Biochemist: This site on a bacterial DUF2849 domain-containing protein mixes greasy methionine, leucine and isoleucine side chains with polar amides and loop backbone. How does a binder cover the first kind without stranding the second?

The target is: MKKILTANNLLSGKVIYLTSEKKWVENLANAVVFDKQEDSDNALTFADTQINKLQSAYLIDVVLTLDGTPMPISNQELIRAAGPTNYFHGKQTEKN

The starting minibinder, 77 residues long, is: NPPGISEADIIEARIANFNYIKANYDRFEAVRSEEDLKRLAAETIESIKRENPGIPPKAIERVVNDFAADYYEYLFQ

Folding the sequences together gives this model.
Amino acid sequence: MKKILTANNLLSGKVIYLTSEKKWVENLANAVVFDKQEDSDNALTFADTQINKLQSAYLIDVVLTLDGTPMPISNQELIRAAGPTNYFHGKQTEKN
Amino acid sequence: NPPGISEADIIEARIANFNYIKANYDRFEAVRSEEDLKRLAAETIESIKRENPGIPPKAIERVVNDFAADYYEYLFQ
């Protein structure tokens, strides 16, 4: 299964994704896609060096659209990527 | 999957839903009630059907309604 690496920016709380240039971006379309477990494991190890910049790095499963954009296969990750940007904090969402 | 609907059809419907959400995230952020969400889901289904005549309507309905149920849980848990 193809994977990408996601986290939250430590200060802003924004959803971020790792690129092939080892930069963190908010645009899902620019996320580097890992085919091999060795590469995704190395990405997790890299994220462990970044604890002063981000929260809770983890891999998620994706499929590629025709233009090569990774699309998360779970609705929770779709909501996190395309919907409200503060889901990482869970119970801190606005109540009605 | 319903008869006549493949995994590829479901994947295409999921991609169309994803693209609609990205283009319309303000409307999803504006949901304040279950009624708002039902209206938004119906509008999402209609828009995707219109723009994607090659995707079986039932695949679109299943994908959008499944997403709406998960979004409801996110908003109102």
């Amino acid at each position: 299964m193809k994977k990408i690496l996601t986290a939250n920016n430590l200060l802003s709380g924004k959803v971020i994704y790792l690129t092939s240039e080892k930069k963190w971006v908010e645009n899902l379309a620019n996320a580097v896609v890992f085919d091999k477990q060795e590469d995704s494991d190395n990405a997790l190890t890299f994220a462990d060096t970044q604890i002063n910049k981000l929260q809770s790095a983890y891999l998620i499963d994706v499929v590629l659209t025709l233009d090569g954009t990774p699309m998360p296969i779970s609705n929770q990750e779709l909501i996190r990527a395309a919907g409200p940007t503060n889901y990482f904090h869970g119970k801190q969402t606005e109540k009605n | 999957n319903p008869p006549g609907i493949s995994e590829a059809d479901i994947i295409e419907a999921r991609i169309a839903n994803f693209n609609y959400i990205k283009a319309n995230y303000d409307r999803f952020e504006a949901v304040r009630s279950e009624e708002d969400l039902k209206r938004l889901a119906a509008e999402t289904i209609e828009s995707i059907k219109r723009e994607n005549p090659g995707i079986p309507p039932k695949a679109i309905e299943r994908v959008v309604n499944d997403f709406a149920a998960d979004y409801y849980e996110y908003l109102f848990q």

Structural biologist: Every structure and outcome here is a computed prediction, not a laboratory measurement. From the binder's first helix, R14, I15 and F18 gather around target M71, while I21 meets target A82. From its third, F67, Y71 and Y74 surround target I79, and D70 hydrogen-bonds to target N75.

Biochemist: What do F18Y and F67Q do?

Structural biologist: The mutant ranks far lower than the start. Binder F18 originally lies against target L28, T69, M71 and L78, and F67 against N75 and I79. Both edits add polar groups that may be costly to bury, but no reliable pose emerges to show new contacts.

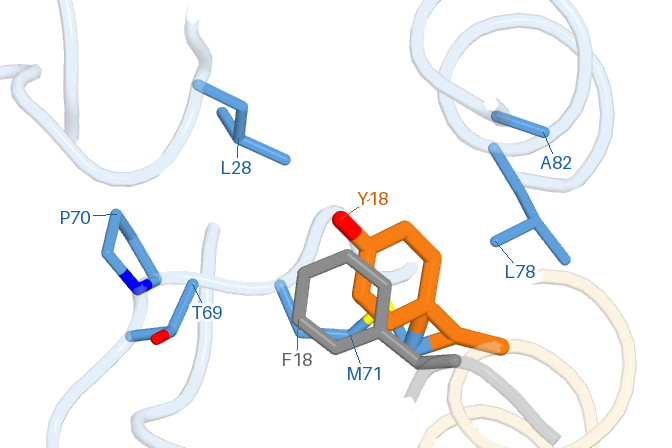
F18Y near target L28, M71 and L78, with the old side chain gray, the new one orange and target residues blue. Throughout, dashed lines are the polar contacts of just the one model drawn; only those that persist from model to model count as bonds in the text.

Biochemist: And staying nonpolar, with F18L, F67L and Y74F?

Structural biologist: That is a predicted loss, with the binder's placement uncertain. Leucine may cover target M71, L78 and I79 less fully than the rings do. Binder Y74 also loses its hydroxyl, so the causes are entangled.

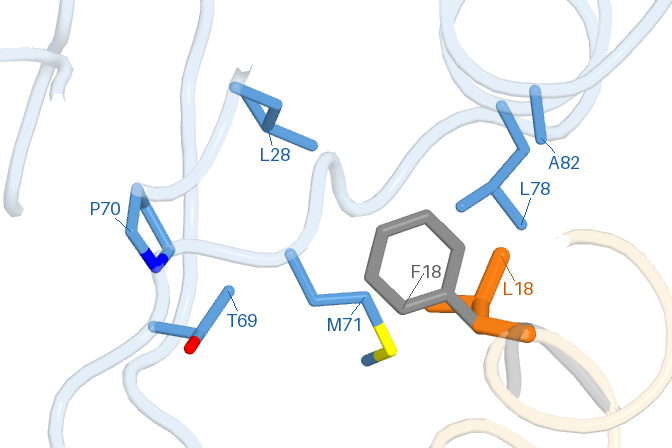
F18L laid onto the earlier pose, near target L28, M71 and L78.

Biochemist: How about F67M with Y74K?

Structural biologist: The predicted effect is strongly negative. Two rings bordering target I79 become flexible chains, one charged, which plausibly leaves that isoleucine poorly covered. Their new contacts are unresolved.

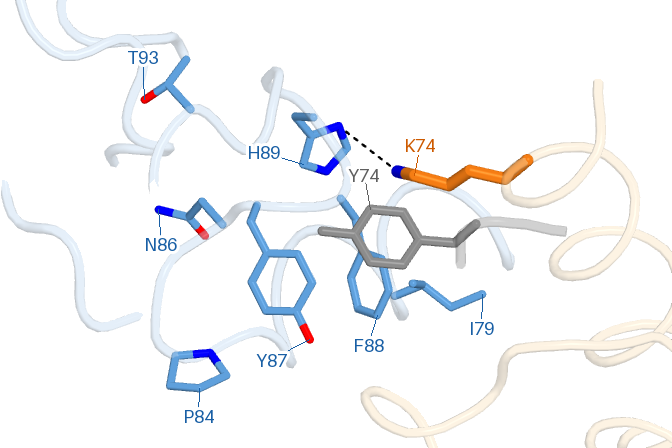
Y74K near target I79, P84 and F88.

Biochemist: What about I21W and D70Q?

Structural biologist: This mutant ranks lower and has no dependable pose. Tryptophan may be too bulky against target A82, or the longer glutamine may miss the aspartate's hydrogen bond to target N75.

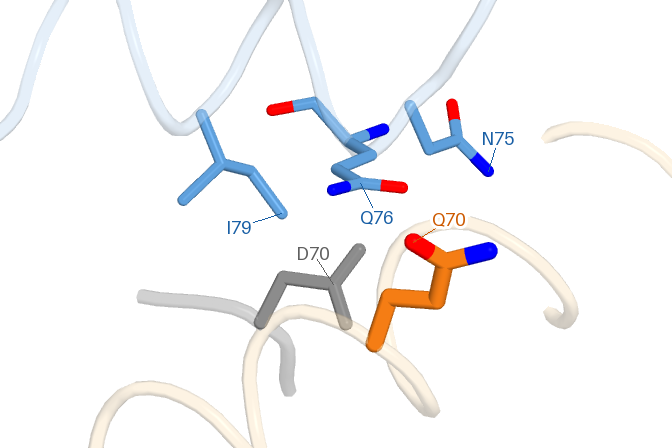
D70Q beside target N75, Q76 and I79.

Biochemist: R14N together with I15L?

Structural biologist: The predicted effect is negative. Both original residues touch target M71; R14 also hydrogen-bonds to the target's I73 backbone, and I15 meets its T65. Shorter reach or altered branching could disturb that fit, though the new arrangement is unclear.

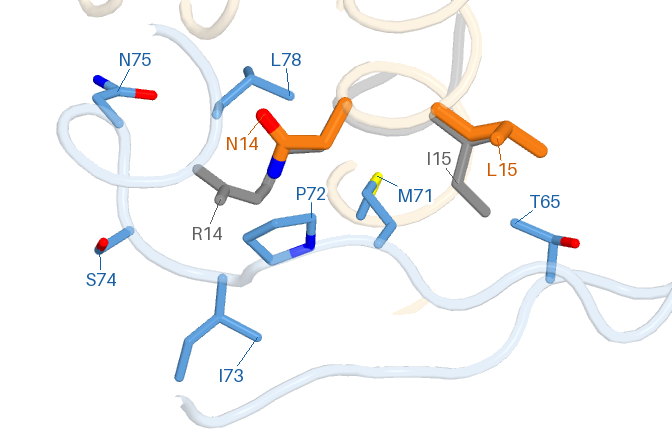
R14N and I15L near target T65, M71 and I73.

Biochemist: Further along that helix, what of Y25E and E29L?

Structural biologist: The ranking is essentially unchanged. Binder Y25 only grazes target A82, and E29 target P84. Afterward the glutamate at 25 has no lasting partner and the leucine brushes target G83 and N86, so little is traded. Neither edit is kept.

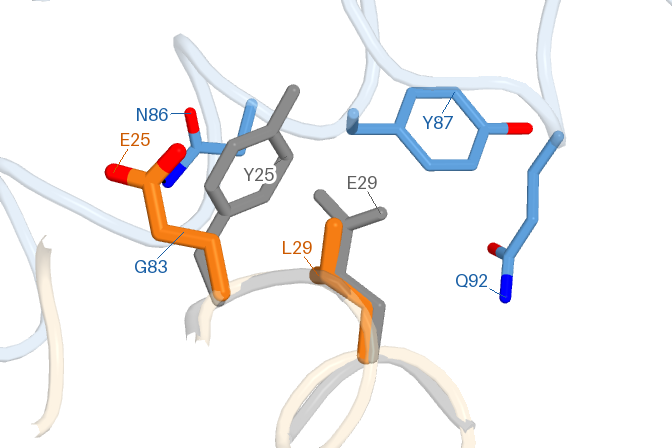
Y25E and E29L near target G83 and N86, with the old binder laid onto the new pose.

Biochemist: What happens with I21G and F67A?

Structural biologist: A large predicted loss follows, without a trustworthy pose. The edits strip away side chains covering target A82, N75 and I79, and glycine may also loosen the helix.

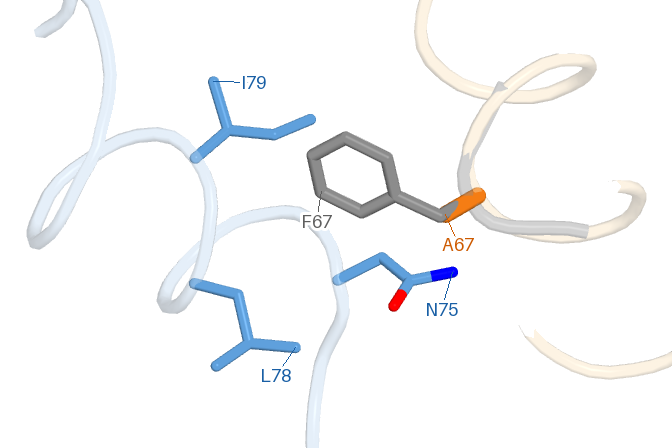
F67A laid onto the earlier pose, beside target N75, L78 and I79.

Biochemist: And D66F with F76D?

Structural biologist: It ranks about level, so the start stays. Binder position 66 skims target N75 with either side chain, and 76 has no persistent contact. The pose shifts and binder F67 reaches target L78, to no evident benefit.

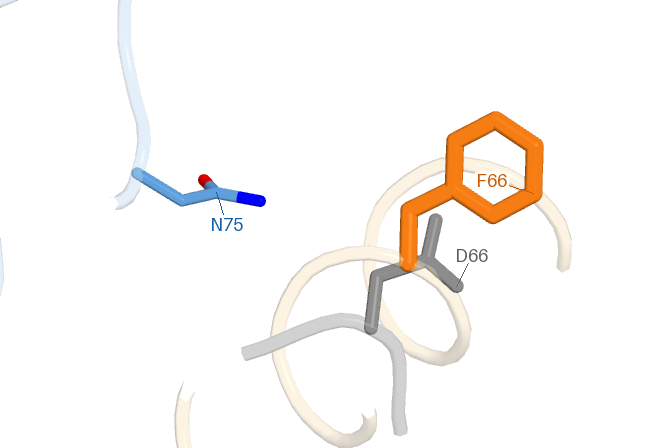
D66F beside target N75.

Biochemist: What do R14P and D70T give?

Structural biologist: The predicted effect is neutral, and neither is carried forward. Proline still touches target M71 but loses the bond to I73. Threonine gives up the aspartate's hydrogen bond and rests against target N75, Q76 and I79. In the shifted pose, binder D66 makes a backbone hydrogen bond with N75, and F67 reaches target L78, perhaps compensating.

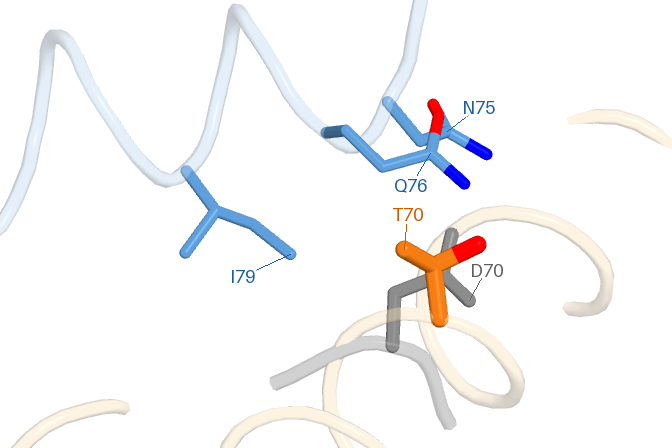
D70T beside target N75, Q76 and I79.

Biochemist: How does K49R with D70K fare?

Structural biologist: It ranks far lower and cannot be placed reliably. Binder K49, on the second helix, has no stable target contact, and arginine keeps its charge. That makes the charge reversal beside target N75 the likelier cause, since lysine cannot accept a hydrogen bond as aspartate does.

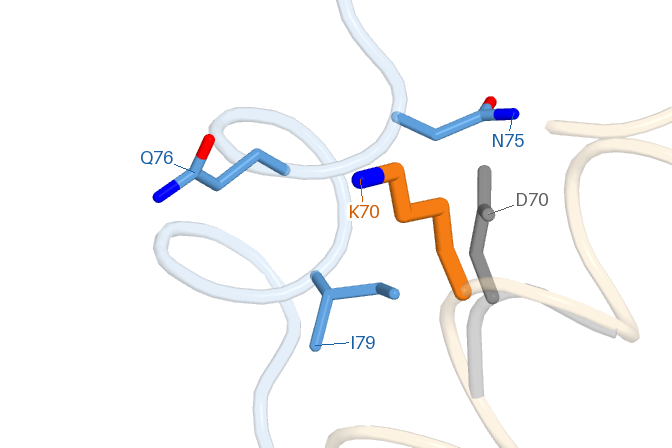
D70K beside target N75, Q76 and I79.

Biochemist: And E29R with R32L?

Structural biologist: The predicted loss is large, and the contacts don't explain it. Binder E29 merely brushes target P84, loop residue R32 has no regular partner on the target, and the mutant's pose is uncertain.

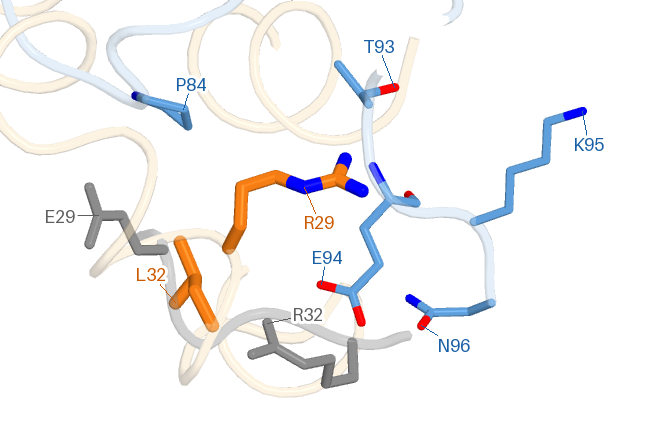
E29R and R32L laid onto the earlier pose, near target P84, E94 and K95.

Biochemist: What about I21E and Y74F?

Structural biologist: Together they rank lower, with no clear placement. Glutamate brings a charge to where isoleucine covers the methyl of target A82. That seems more disruptive than removing a hydroxyl near target I79, but neither edit is isolated.

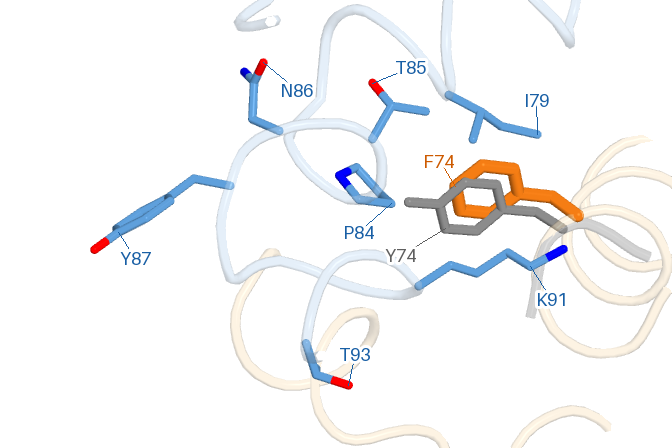
Y74F near target I79, P84 and N86.

Biochemist: I15K paired with F18I?

Structural biologist: The predicted effect is negative. Both positions originally touch target M71, and the new contacts are undetermined. Branched isoleucine may not span the patch from target L28 to L78 as the ring does; the lysine's share cannot be read from this pair.

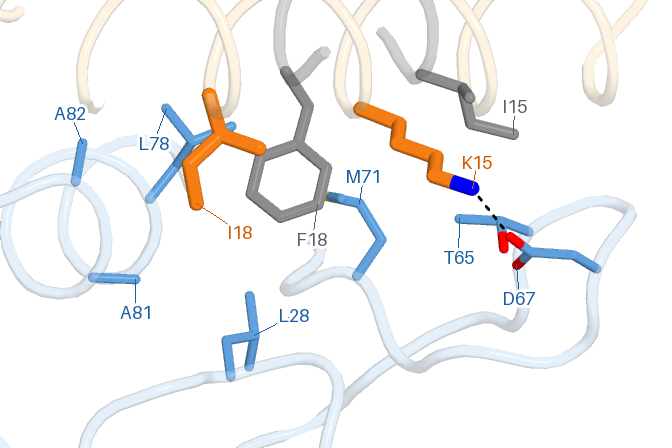
I15K and F18I near target L28, T65, M71 and L78.

Biochemist: What comes of R32M and D70G?

Structural biologist: It is a predicted loss, again without a settled pose. Glycine removes the side chain bonded to target N75 and favors helices poorly. Still, both mutants that replace binder R32 rank lower, so that edit may matter too.

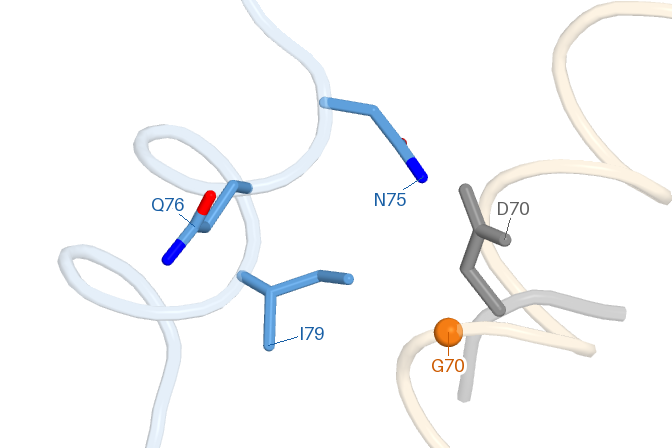
D70G beside target N75, Q76 and I79.

Biochemist: And I15K with N19H?

Structural biologist: This ranks higher and becomes the best design so far. Lysine keeps the isoleucine's contacts with target T65 and M71 and adds a hydrogen bond to the L64 backbone. A hydrocarbon stem with a polar tip seems suited to this edge. Binder position 19 stays out of steady contact, although its contribution can't be excluded. In hindsight, F18I looks the likelier culprit in the earlier pairing.

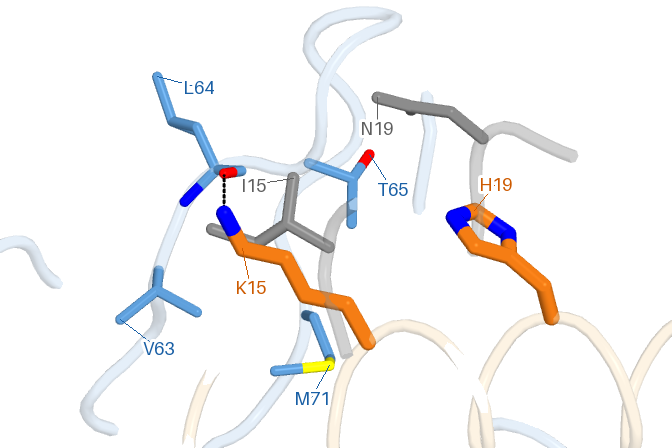
I15K and N19H near target L64, T65 and M71.

Biochemist: On that background, what do R14M, I21M and Y25R do?

Structural biologist: They bring a large predicted gain, and all are kept. The pose shifts. Binder M14 trades the arginine's backbone hydrogen bond for packing against target I73, while still touching M71. Binder I21 only grazes target A82 in the preceding design, whereas M21 settles against it. Binder Y25 by then rests on target G83 and P84; R25 touches those and A82 only lightly. Flexible, nonpolar methionines may mold to this surface, but the credit belongs to the set.

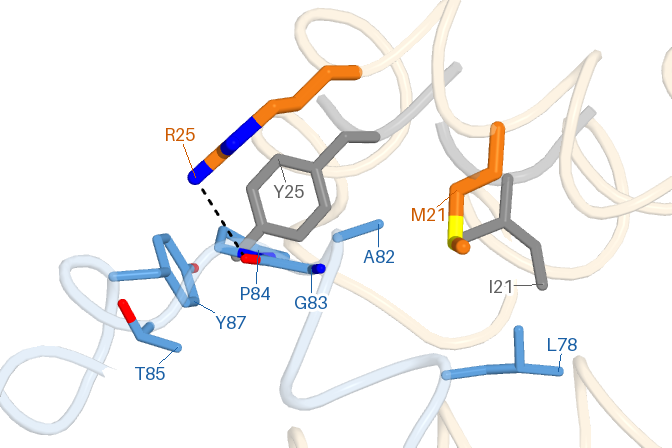
I21M and Y25R near target A82, G83 and P84.

Biochemist: What about T44V and K58N?

Structural biologist: The mutant is about even with the best design so far, which stays. These positions, on the binder's second and third helices, hold no consistent target contact before or after.

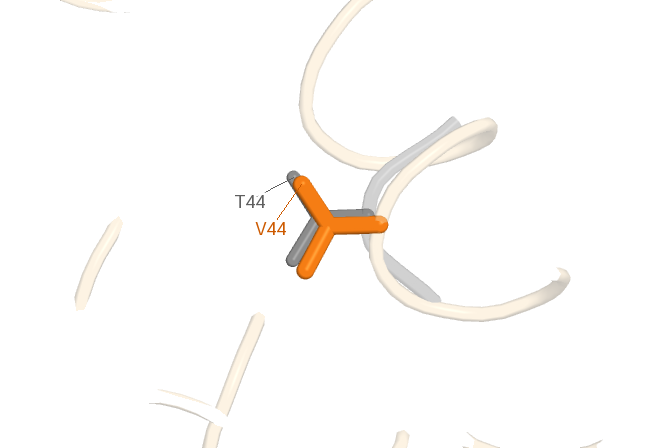
T44V, with no target residue close enough to draw.

Biochemist: And Y74F with L75M?

Structural biologist: The predicted effect is positive, and both edits are kept. Binder F74 retains target I79 and adds Q76, while M75 lightly reaches target T85, N86 and F88, where leucine had no lasting contact. The pose shifts too: binder I11 meets target V63 and T65, and E12 hydrogen-bonds to the target's L66 backbone. In exchange, binder M14 leaves target I73, K15 loses its bond to L64, and F18 loses a contact with T65. Y74F also appears in two lower-ranking mutants, so its effect may depend on the accompanying edits, or be masked by them.

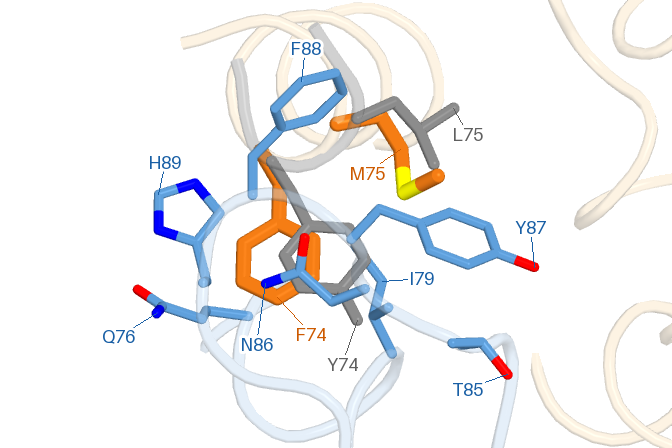
Y74F and L75M near target Q76, I79, T85, N86 and F88.

Biochemist: Which design is best overall?

Structural biologist: That one, carrying R14M, I15K, N19H, I21M, Y25R, Y74F and L75M. It ranks far higher than the start, with a confidently predicted interface.

Its sequence is: NPPGISEADIIEAMKANFHYMKANRDRFEAVRSEEDLKRLAAETIESIKRENPGIPPKAIERVVNDFAADYYEFMFQ

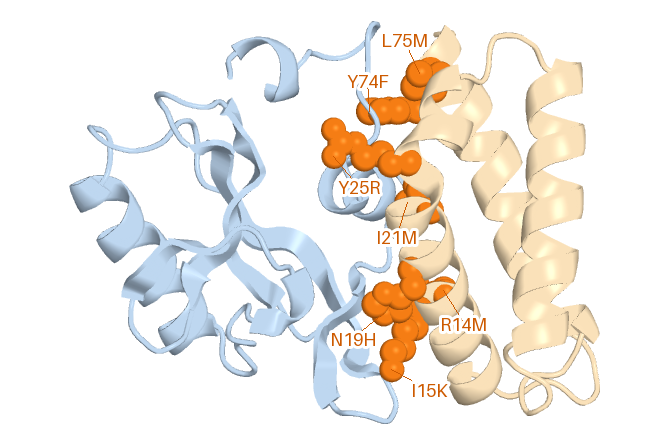
The final complex, with the target pale blue, the binder pale orange and side chains that differ from the start as orange spheres.

Biochemist: So what does this target want from a binder?

Structural biologist: The predictions favor a nonpolar center spread over two helices. Binder F18 covers target L28, M71, L78, A81 and A82, flanked by flexible M14 on target M71 and M21 on target I79, A82 and P84. The binder's aromatic F67, Y71 and F74 enclose I79.

Around that center they favor polar partners. Binder D70 hydrogen-bonds to target N75, although threonine is tolerated in one pairing. Binder K15 lies along target T65 and M71 and ends up in a salt bridge with D67. Binder E12 and E29 bond to the target backbone at L66 and T85.

They disfavor mutants that shrink the rings at binder positions 18 and 67 or make them polar, put glycine, glutamate or tryptophan at 21, or put lysine, glutamine or glycine at 70. The pairs E29R with R32L and R14N with I15L also rank lower. Every mutant combines edits, so these preferences for individual positions remain inferences.